User: Which surface of the target, a PadR family DNA-binding transcriptional regulator from Bacteroidota, does this antibody Fv cover?

Target: MAISNELFKGTLQTIILHLLSENERMYGYEITQKVKSVTQGELLLKEGALYPALHKLEAAGLLETSTEIVDNRLRKYYALSKDGKAEVLNKLQEARDFIQNLQLLLNLKPSY

Starting Fv: VH: QVQLQESGPGLVKPSETLSLTCTVSGFSVTSHDLHWVRQAPGKGLEWLGVIITSGITAYNTPFTSRLTISVDTSKNQFSLKLSSVTAADTAVYYCARALETYFDHWGQGTLVTVSS VL: EIVLTQSPDFQSVTPKEKVTITCRASQSVGTDLHWYQQKPDQSPKLLIKHASTLDSGIPSRFSGSGSGTDFTLTINSLEAEDAATYYCQQTYELPWTFGQGTKLEIK

Predicted starting complex, target first:
Amino acid sequence: MAISNELFKGTLQTIILHLLSENERMYGYEITQKVKSVTQGELLLKEGALYPALHKLEAAGLLETSTEIVDNRLRKYYALSKDGKAEVLNKLQEARDFIQNLQLLLNLKPSY
Amino acid sequence: QVQLQESGPGLVKPSETLSLTCTVSGFSVTSHDLHWVRQAPGKGLEWLGVIITSGITAYNTPFTSRLTISVDTSKNQFSLKLSSVTAADTAVYYCARALETYFDHWGQGTLVTVSS
Amino acid sequence: EIVLTQSPDFQSVTPKEKVTITCRASQSVGTDLHWYQQKPDQSPKLLIKHASTLDSGIPSRFSGSGSGTDFTLTINSLEAEDAATYYCQQTYELPWTFGQGTKLEIK
Repeated sequence: MAISNELFKGTLQTIILHLLSENERMYGYEITQKVKSVTQGELLLKEGALYPALHKLEAAGLLETSTEIVDNRLRKYYALSKDGKAEVLNKLQEARDFIQNLQLLLNLKPSY
Repeated sequence: QVQLQESGPGLVKPSETLSLTCTVSGFSVTSHDLHWVRQAPGKGLEWLGVIITSGITAYNTPFTSRLTISVDTSKNQFSLKLSSVTAADTAVYYCARALETYFDHWGQGTLVTVSS
Repeated sequence: EIVLTQSPDFQSVTPKEKVTITCRASQSVGTDLHWYQQKPDQSPKLLIKHASTLDSGIPSRFSGSGSGTDFTLTINSLEAEDAATYYCQQTYELPWTFGQGTKLEIK
């Protein structure tokens, strides 16, 4: 089952911030693979959506980046900034509230 | 708007040092990995080297003894110096920004001719 | 050093036809293989990243496929503006390398 592009767009920044709160740092490909793994292949995060979202978060001061040479390869890592760590909590609470309200509006049973 | 622009002398004498500057705008030279690529007339693209965000450099094997890439953060520029040039170093030189591992922005390129 | 070999070196093609360009790596590069287009007297332009992902703004007639050692760039209905030289690039390991290029001309 695939999540529609419209529903996914609204949550992409929250998903990125959350993944980076659970991992000290990740590079872009790792983020795509983690999304695929957690959703058992049901959600595929494409680079065309990922990198604009990463850039927007970085421009907002919520991410820090670093590059390393690891095993003769270049890797650009993303991590939460101090402000990013604070913002992830707000974003998760907003997502929780949105899900609850959407369930009420659509008469959906909770899935937990 | 992301832009990169190469500048420097178009003519360099053999055995001297080729020196180029890349001026960037729309981003900081410290926020992305910055590369030099060249293209001899009528030939393909050749990767020269990179300076990564920490300031560490890596150079293509034939250039390890002659090439220096450096950053000037106050001017938002990075540069290339290639010593002991010969006619084989005649090429169009490009600066490029990498987004992760691919070049998302290139400069216009500048032709450097090595001739007596 | 990873050597990329493109085929063909040169191809003269009729508009609206399908064009296929191959890139073979001397060892596996996973999907760290990208394609660039370069028109005469211009800088290279990114077309496809990570083997198969179209860059933003690139026409859908372009596509890429492959992983490991064998990669393909396809132009499904050639336009006159597609006359250019095409390069594959691997970024799996340093030094980064390019294929020798494939020049397409319009008949």

Advisor: It covers the strands and loop from target T67 to R75, plus helical E47 and Y51. Light-chain L94 lies against target I69, N72 and L74, while light-chain D32 forms salt bridges with R73 and R75. Numbering is sequential along each chain. All structures and binding effects here are computed predictions, not measurements.

User: Is heavy-chain H32→F with D33→H neutral for binding?

Advisor: No, it is predicted to be detrimental. H32 has no stable contact, but D33 hydrogen-bonds to target T67. The mutant cannot be placed reliably, so the cause is uncertain.

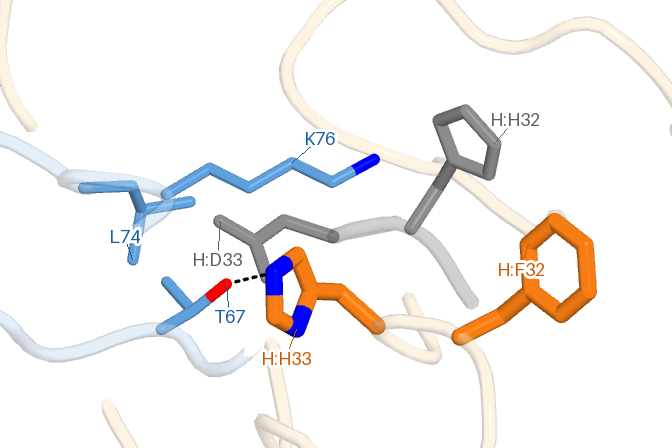
Heavy-chain H32→F and D33→H near target T67, L74 and K76, with old side chains gray, new ones orange and target residues blue. Each close-up shows one of several predicted models, with close polar atoms joined by dashes; the text goes by what most predictions agree on, which may be fewer bonds.

User: Evaluate heavy-chain H32→W with light-chain L94→S.

Advisor: It probably falls far below the baseline, still the starting Fv. No dependable complex emerges, but serine plausibly cannot replace leucine's hydrophobic contact with target I69 and L74.

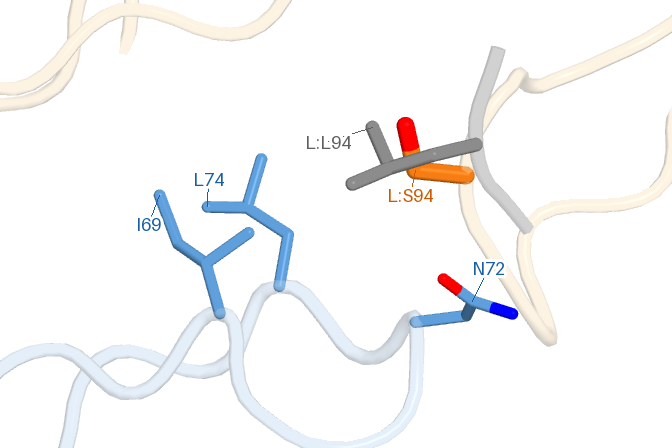
Light-chain L94→S beside target I69, N72 and L74.

User: Does heavy-chain I52→L with light-chain T31→R gain binding?

Advisor: Yes, a gain is predicted, and this becomes the baseline. L52 keeps isoleucine's contacts with target T67, E68 and I69 and adds L74. R31, unlike threonine, reaches target E47 in a salt bridge, and heavy-chain E100 gains a hydrogen bond to target H55. Either swap could be responsible.

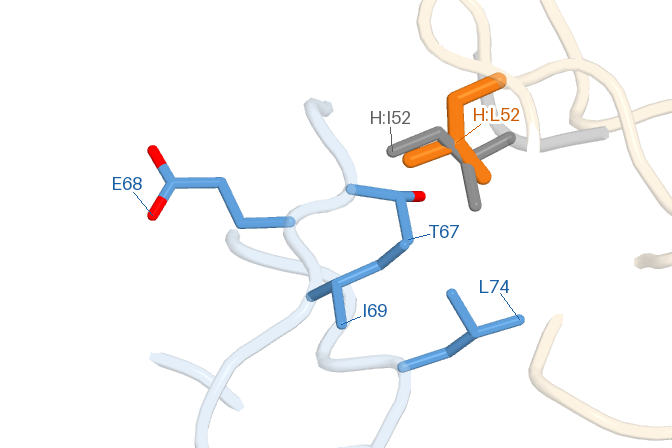
Heavy-chain I52→L beside target T67, E68, I69 and L74.

User: Rank heavy-chain A58→M with L99→D against the baseline.

Advisor: The baseline is expected to bind far more strongly. A58 grazes target I69, and L99 rests on target H55. The mutant's placement is unresolved; burying a charge or crowding I69 might explain the loss.

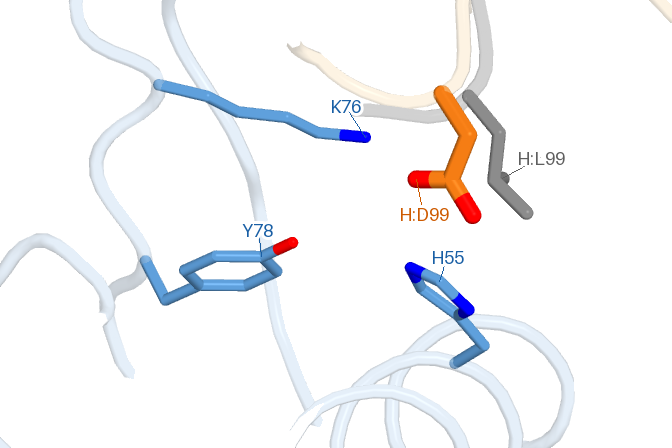
Heavy-chain L99→D, overlaid on the earlier pose, near target H55, K76 and Y78.

User: Rate light-chain D32→E with E93→T.

Advisor: Harmful, most likely. D32's salt bridge to target R73 dwindles to a glancing contact, although T93 turns a faint contact with target N72 into a hydrogen bond to its backbone. The longer glutamate may position its charge poorly.

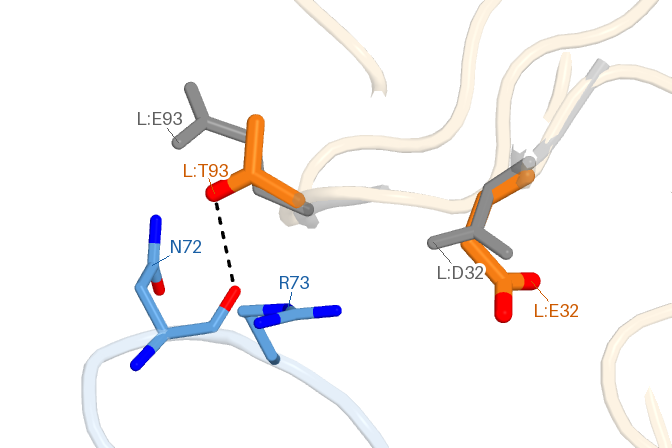
Light-chain D32→E and E93→T beside target N72 and R73.

User: How does heavy-chain E100→F with light-chain T53→I compare in affinity?

Advisor: It closely matches the baseline in prediction and is not kept. E100 contacts target Y51 and hydrogen-bonds to H55 and Y78; phenylalanine instead lies against T67, L74, R75 and K76. I53 loses threonine's slight touch on target G48. The heavy-chain L99 contact and light-chain R31 and D32 salt bridges also disappear, so new packing may offset the losses.

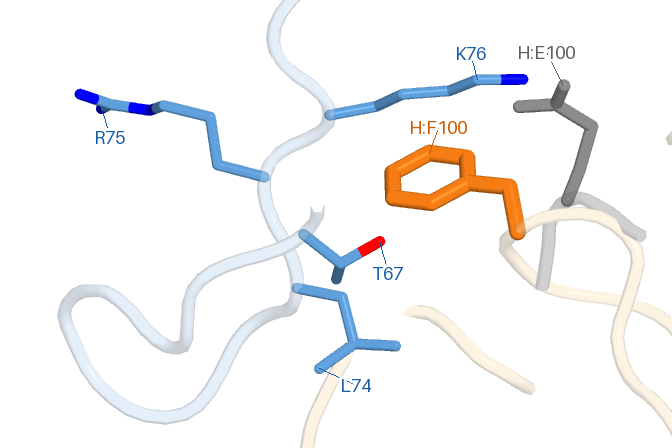
Heavy-chain E100→F near target T67, L74, R75 and K76, with the old binder overlaid on the new pose.

User: Is light-chain Y92→H with E93→T a neutral change?

Advisor: No, modelled binding weakens. H92 still lies against target R73 and hydrogen-bonds to it, while position 93 stays marginal. Light-chain R31 loses its bridge to target E47 and L94 a backbone hydrogen bond to target N72, so the damage may be indirect.

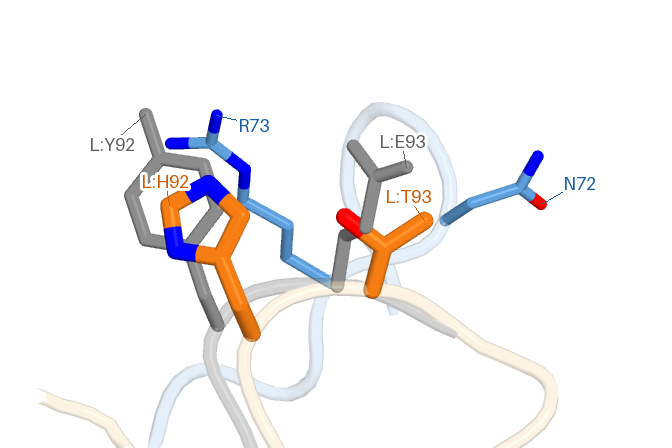
Light-chain Y92→H and E93→T beside target N72 and R73.

User: Evaluate heavy-chain A58→T with Y102→V.

Advisor: It probably underperforms the baseline. T58 meets target I69 more fully than alanine, but valine gives up tyrosine's faint contact with target H55, and light-chain R31 loses its salt bridge. Those losses may outweigh the added packing.

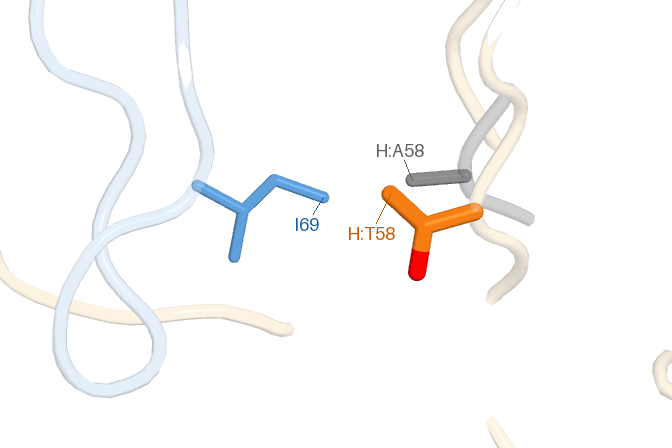
Heavy-chain A58→T beside target I69.

User: Should light-chain H50→F with Y92→D count as a gain of binding?

Advisor: Yes, by prediction, and both swaps carry forward. F50 covers target E47 and Y51 as histidine does. D92 keeps the backbone hydrogen bond to target R73 and replaces ring packing with a salt bridge, while light-chain D32 loses its own. Position 92 may suit that acid better, though phenylalanine could also contribute.

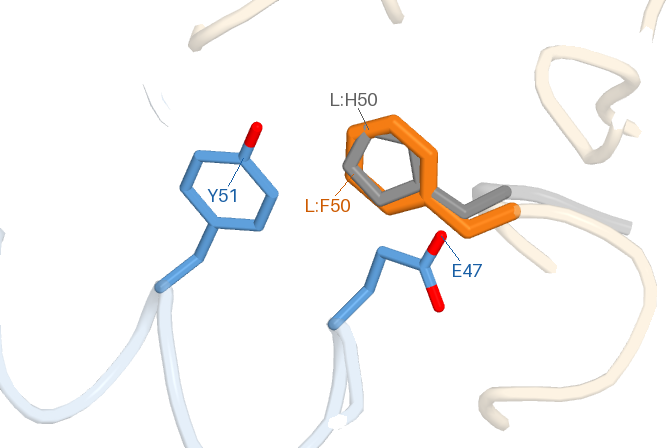
Light-chain H50→F beside target E47 and Y51.

User: Which binds more strongly, the baseline or heavy-chain L52→E with light-chain T53→N?

Advisor: The baseline, by a wide computed margin. L52 sits against target T67, E68, I69 and L74, whereas T53 only skims target G48. The mutant has no trustworthy fit; glutamate plausibly suits neither the hydrophobic neighbours nor acidic E68.

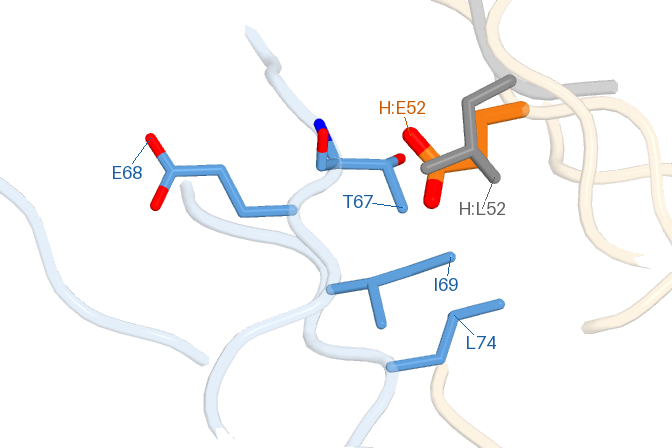
Heavy-chain L52→E beside target T67, E68, I69 and L74.

User: Rate heavy-chain L99→T with light-chain L94→S.

Advisor: Very harmful, most likely. Smaller polar residues replace the leucines covering target H55 and the I69 and L74 patch. Lost packing is a reasonable guess, though the new contacts cannot be established.

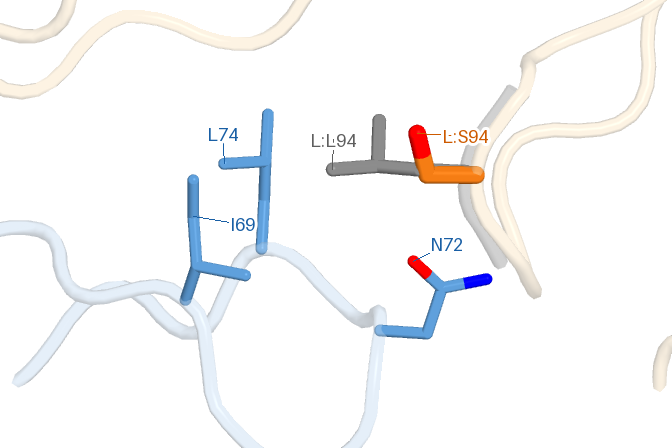
Light-chain L94→S, overlaid on the earlier pose, near target I69, N72 and L74.

User: How does heavy-chain L52→I with light-chain G30→L compare in affinity?

Advisor: It is predicted to outperform the baseline and replaces it. Restoring isoleucine keeps target T67 and E68 but gives up I69 and L74. L30 reaches target Y29, where glycine offers no side chain. That hydrophobic contact may drive the gain, although neither swap is tested alone.

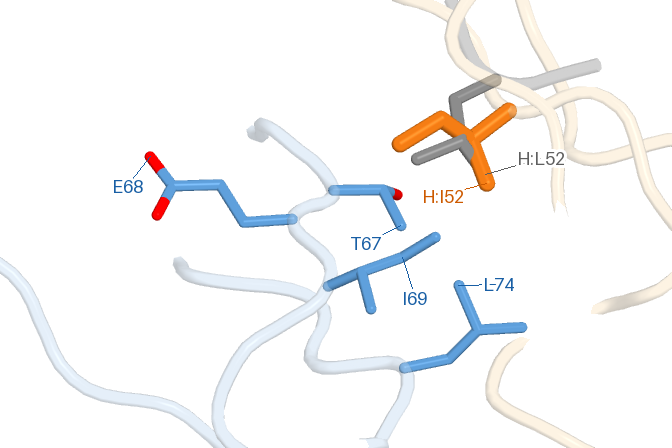
Heavy-chain L52→I beside target T67, E68, I69 and L74.

User: Is heavy-chain D33→S with light-chain T53→S neutral?

Advisor: Yes, it is modelled as neutral, and the baseline stays. S33 drops aspartate's hydrogen bond to target T67 and just brushes L74. S53 grazes target E47 and G48, where threonine rests against G48. Neither original contact seems essential.

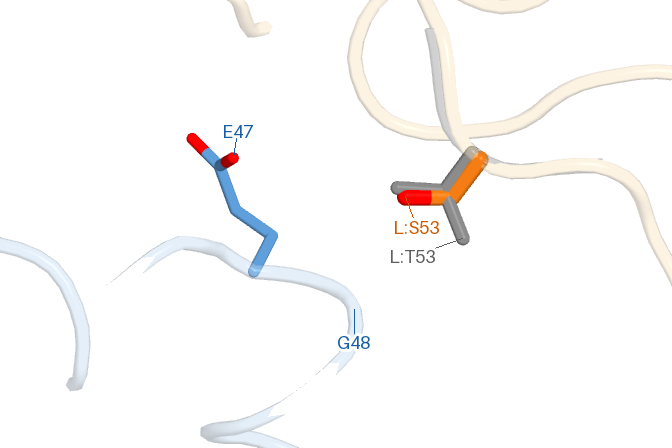
Light-chain T53→S beside target E47 and G48.

User: Evaluate heavy-chain H35→D with E100→R.

Advisor: It probably underperforms badly. H35 scarcely reaches target L74, but E100 hydrogen-bonds to target H55 and Y78 and pairs with K76. Arginine could repel that lysine, though no reliable arrangement confirms it.

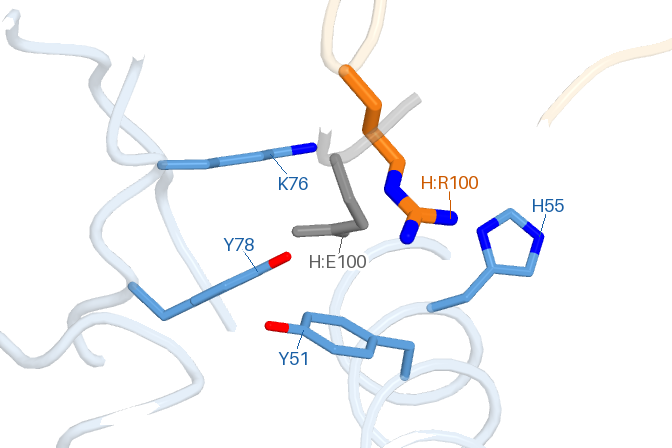
Heavy-chain E100→R beside target Y51, H55, K76 and Y78.

User: Does heavy-chain D33→L with light-chain L94→Y gain binding?

Advisor: No, a large loss is predicted. Leucine cannot reproduce D33's hydrogen bond to target T67, and tyrosine may be too bulky for L94's place among target I69, N72 and L74. The mutant's contacts remain undetermined.

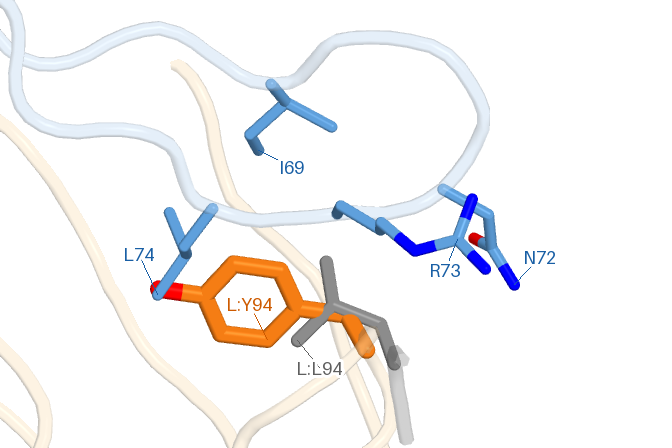
Light-chain L94→Y, overlaid on the earlier pose, near target I69, N72, R73 and L74.

User: Which design is best overall?

Advisor: The one carrying light-chain G30→L, T31→R, H50→F and Y92→D, with the original heavy chain. Its predicted binding is far better than the start's, and its interface is confidently modelled.

Final Fv: VH: QVQLQESGPGLVKPSETLSLTCTVSGFSVTSHDLHWVRQAPGKGLEWLGVIITSGITAYNTPFTSRLTISVDTSKNQFSLKLSSVTAADTAVYYCARALETYFDHWGQGTLVTVSS VL: EIVLTQSPDFQSVTPKEKVTITCRASQSVLRDLHWYQQKPDQSPKLLIKFASTLDSGIPSRFSGSGSGTDFTLTINSLEAEDAATYYCQQTDELPWTFGQGTKLEIK

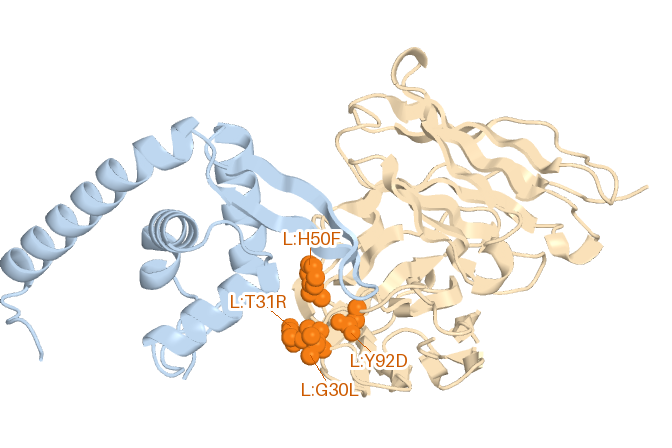
The final complex, with the target pale blue, the binder pale orange and side chains that differ from the start as orange spheres.

User: What does this target want from a binder?

Advisor: The predictions favor hydrophobic cover over its strands, from light-chain L94 and W96 and heavy-chain V50 and isoleucine or leucine at 52, with L94's backbone bonding to target N72. On the helices, they favor light-chain L30 against target Y29, light-chain F50 against Y51 and heavy-chain L99 against H55.

They also favor complementary charges: light-chain R31 for target E47, light-chain D92 for R73 and heavy-chain E100 for K76, although phenylalanine at 100 appears tolerated with different contacts.

Because the swaps come in pairs, individual blame is inferred. Still, the predictions argue against serine or tyrosine at light-chain 94, an acid at heavy-chain 52, small polar or acidic residues at heavy-chain 99, and a positive charge at heavy-chain 100.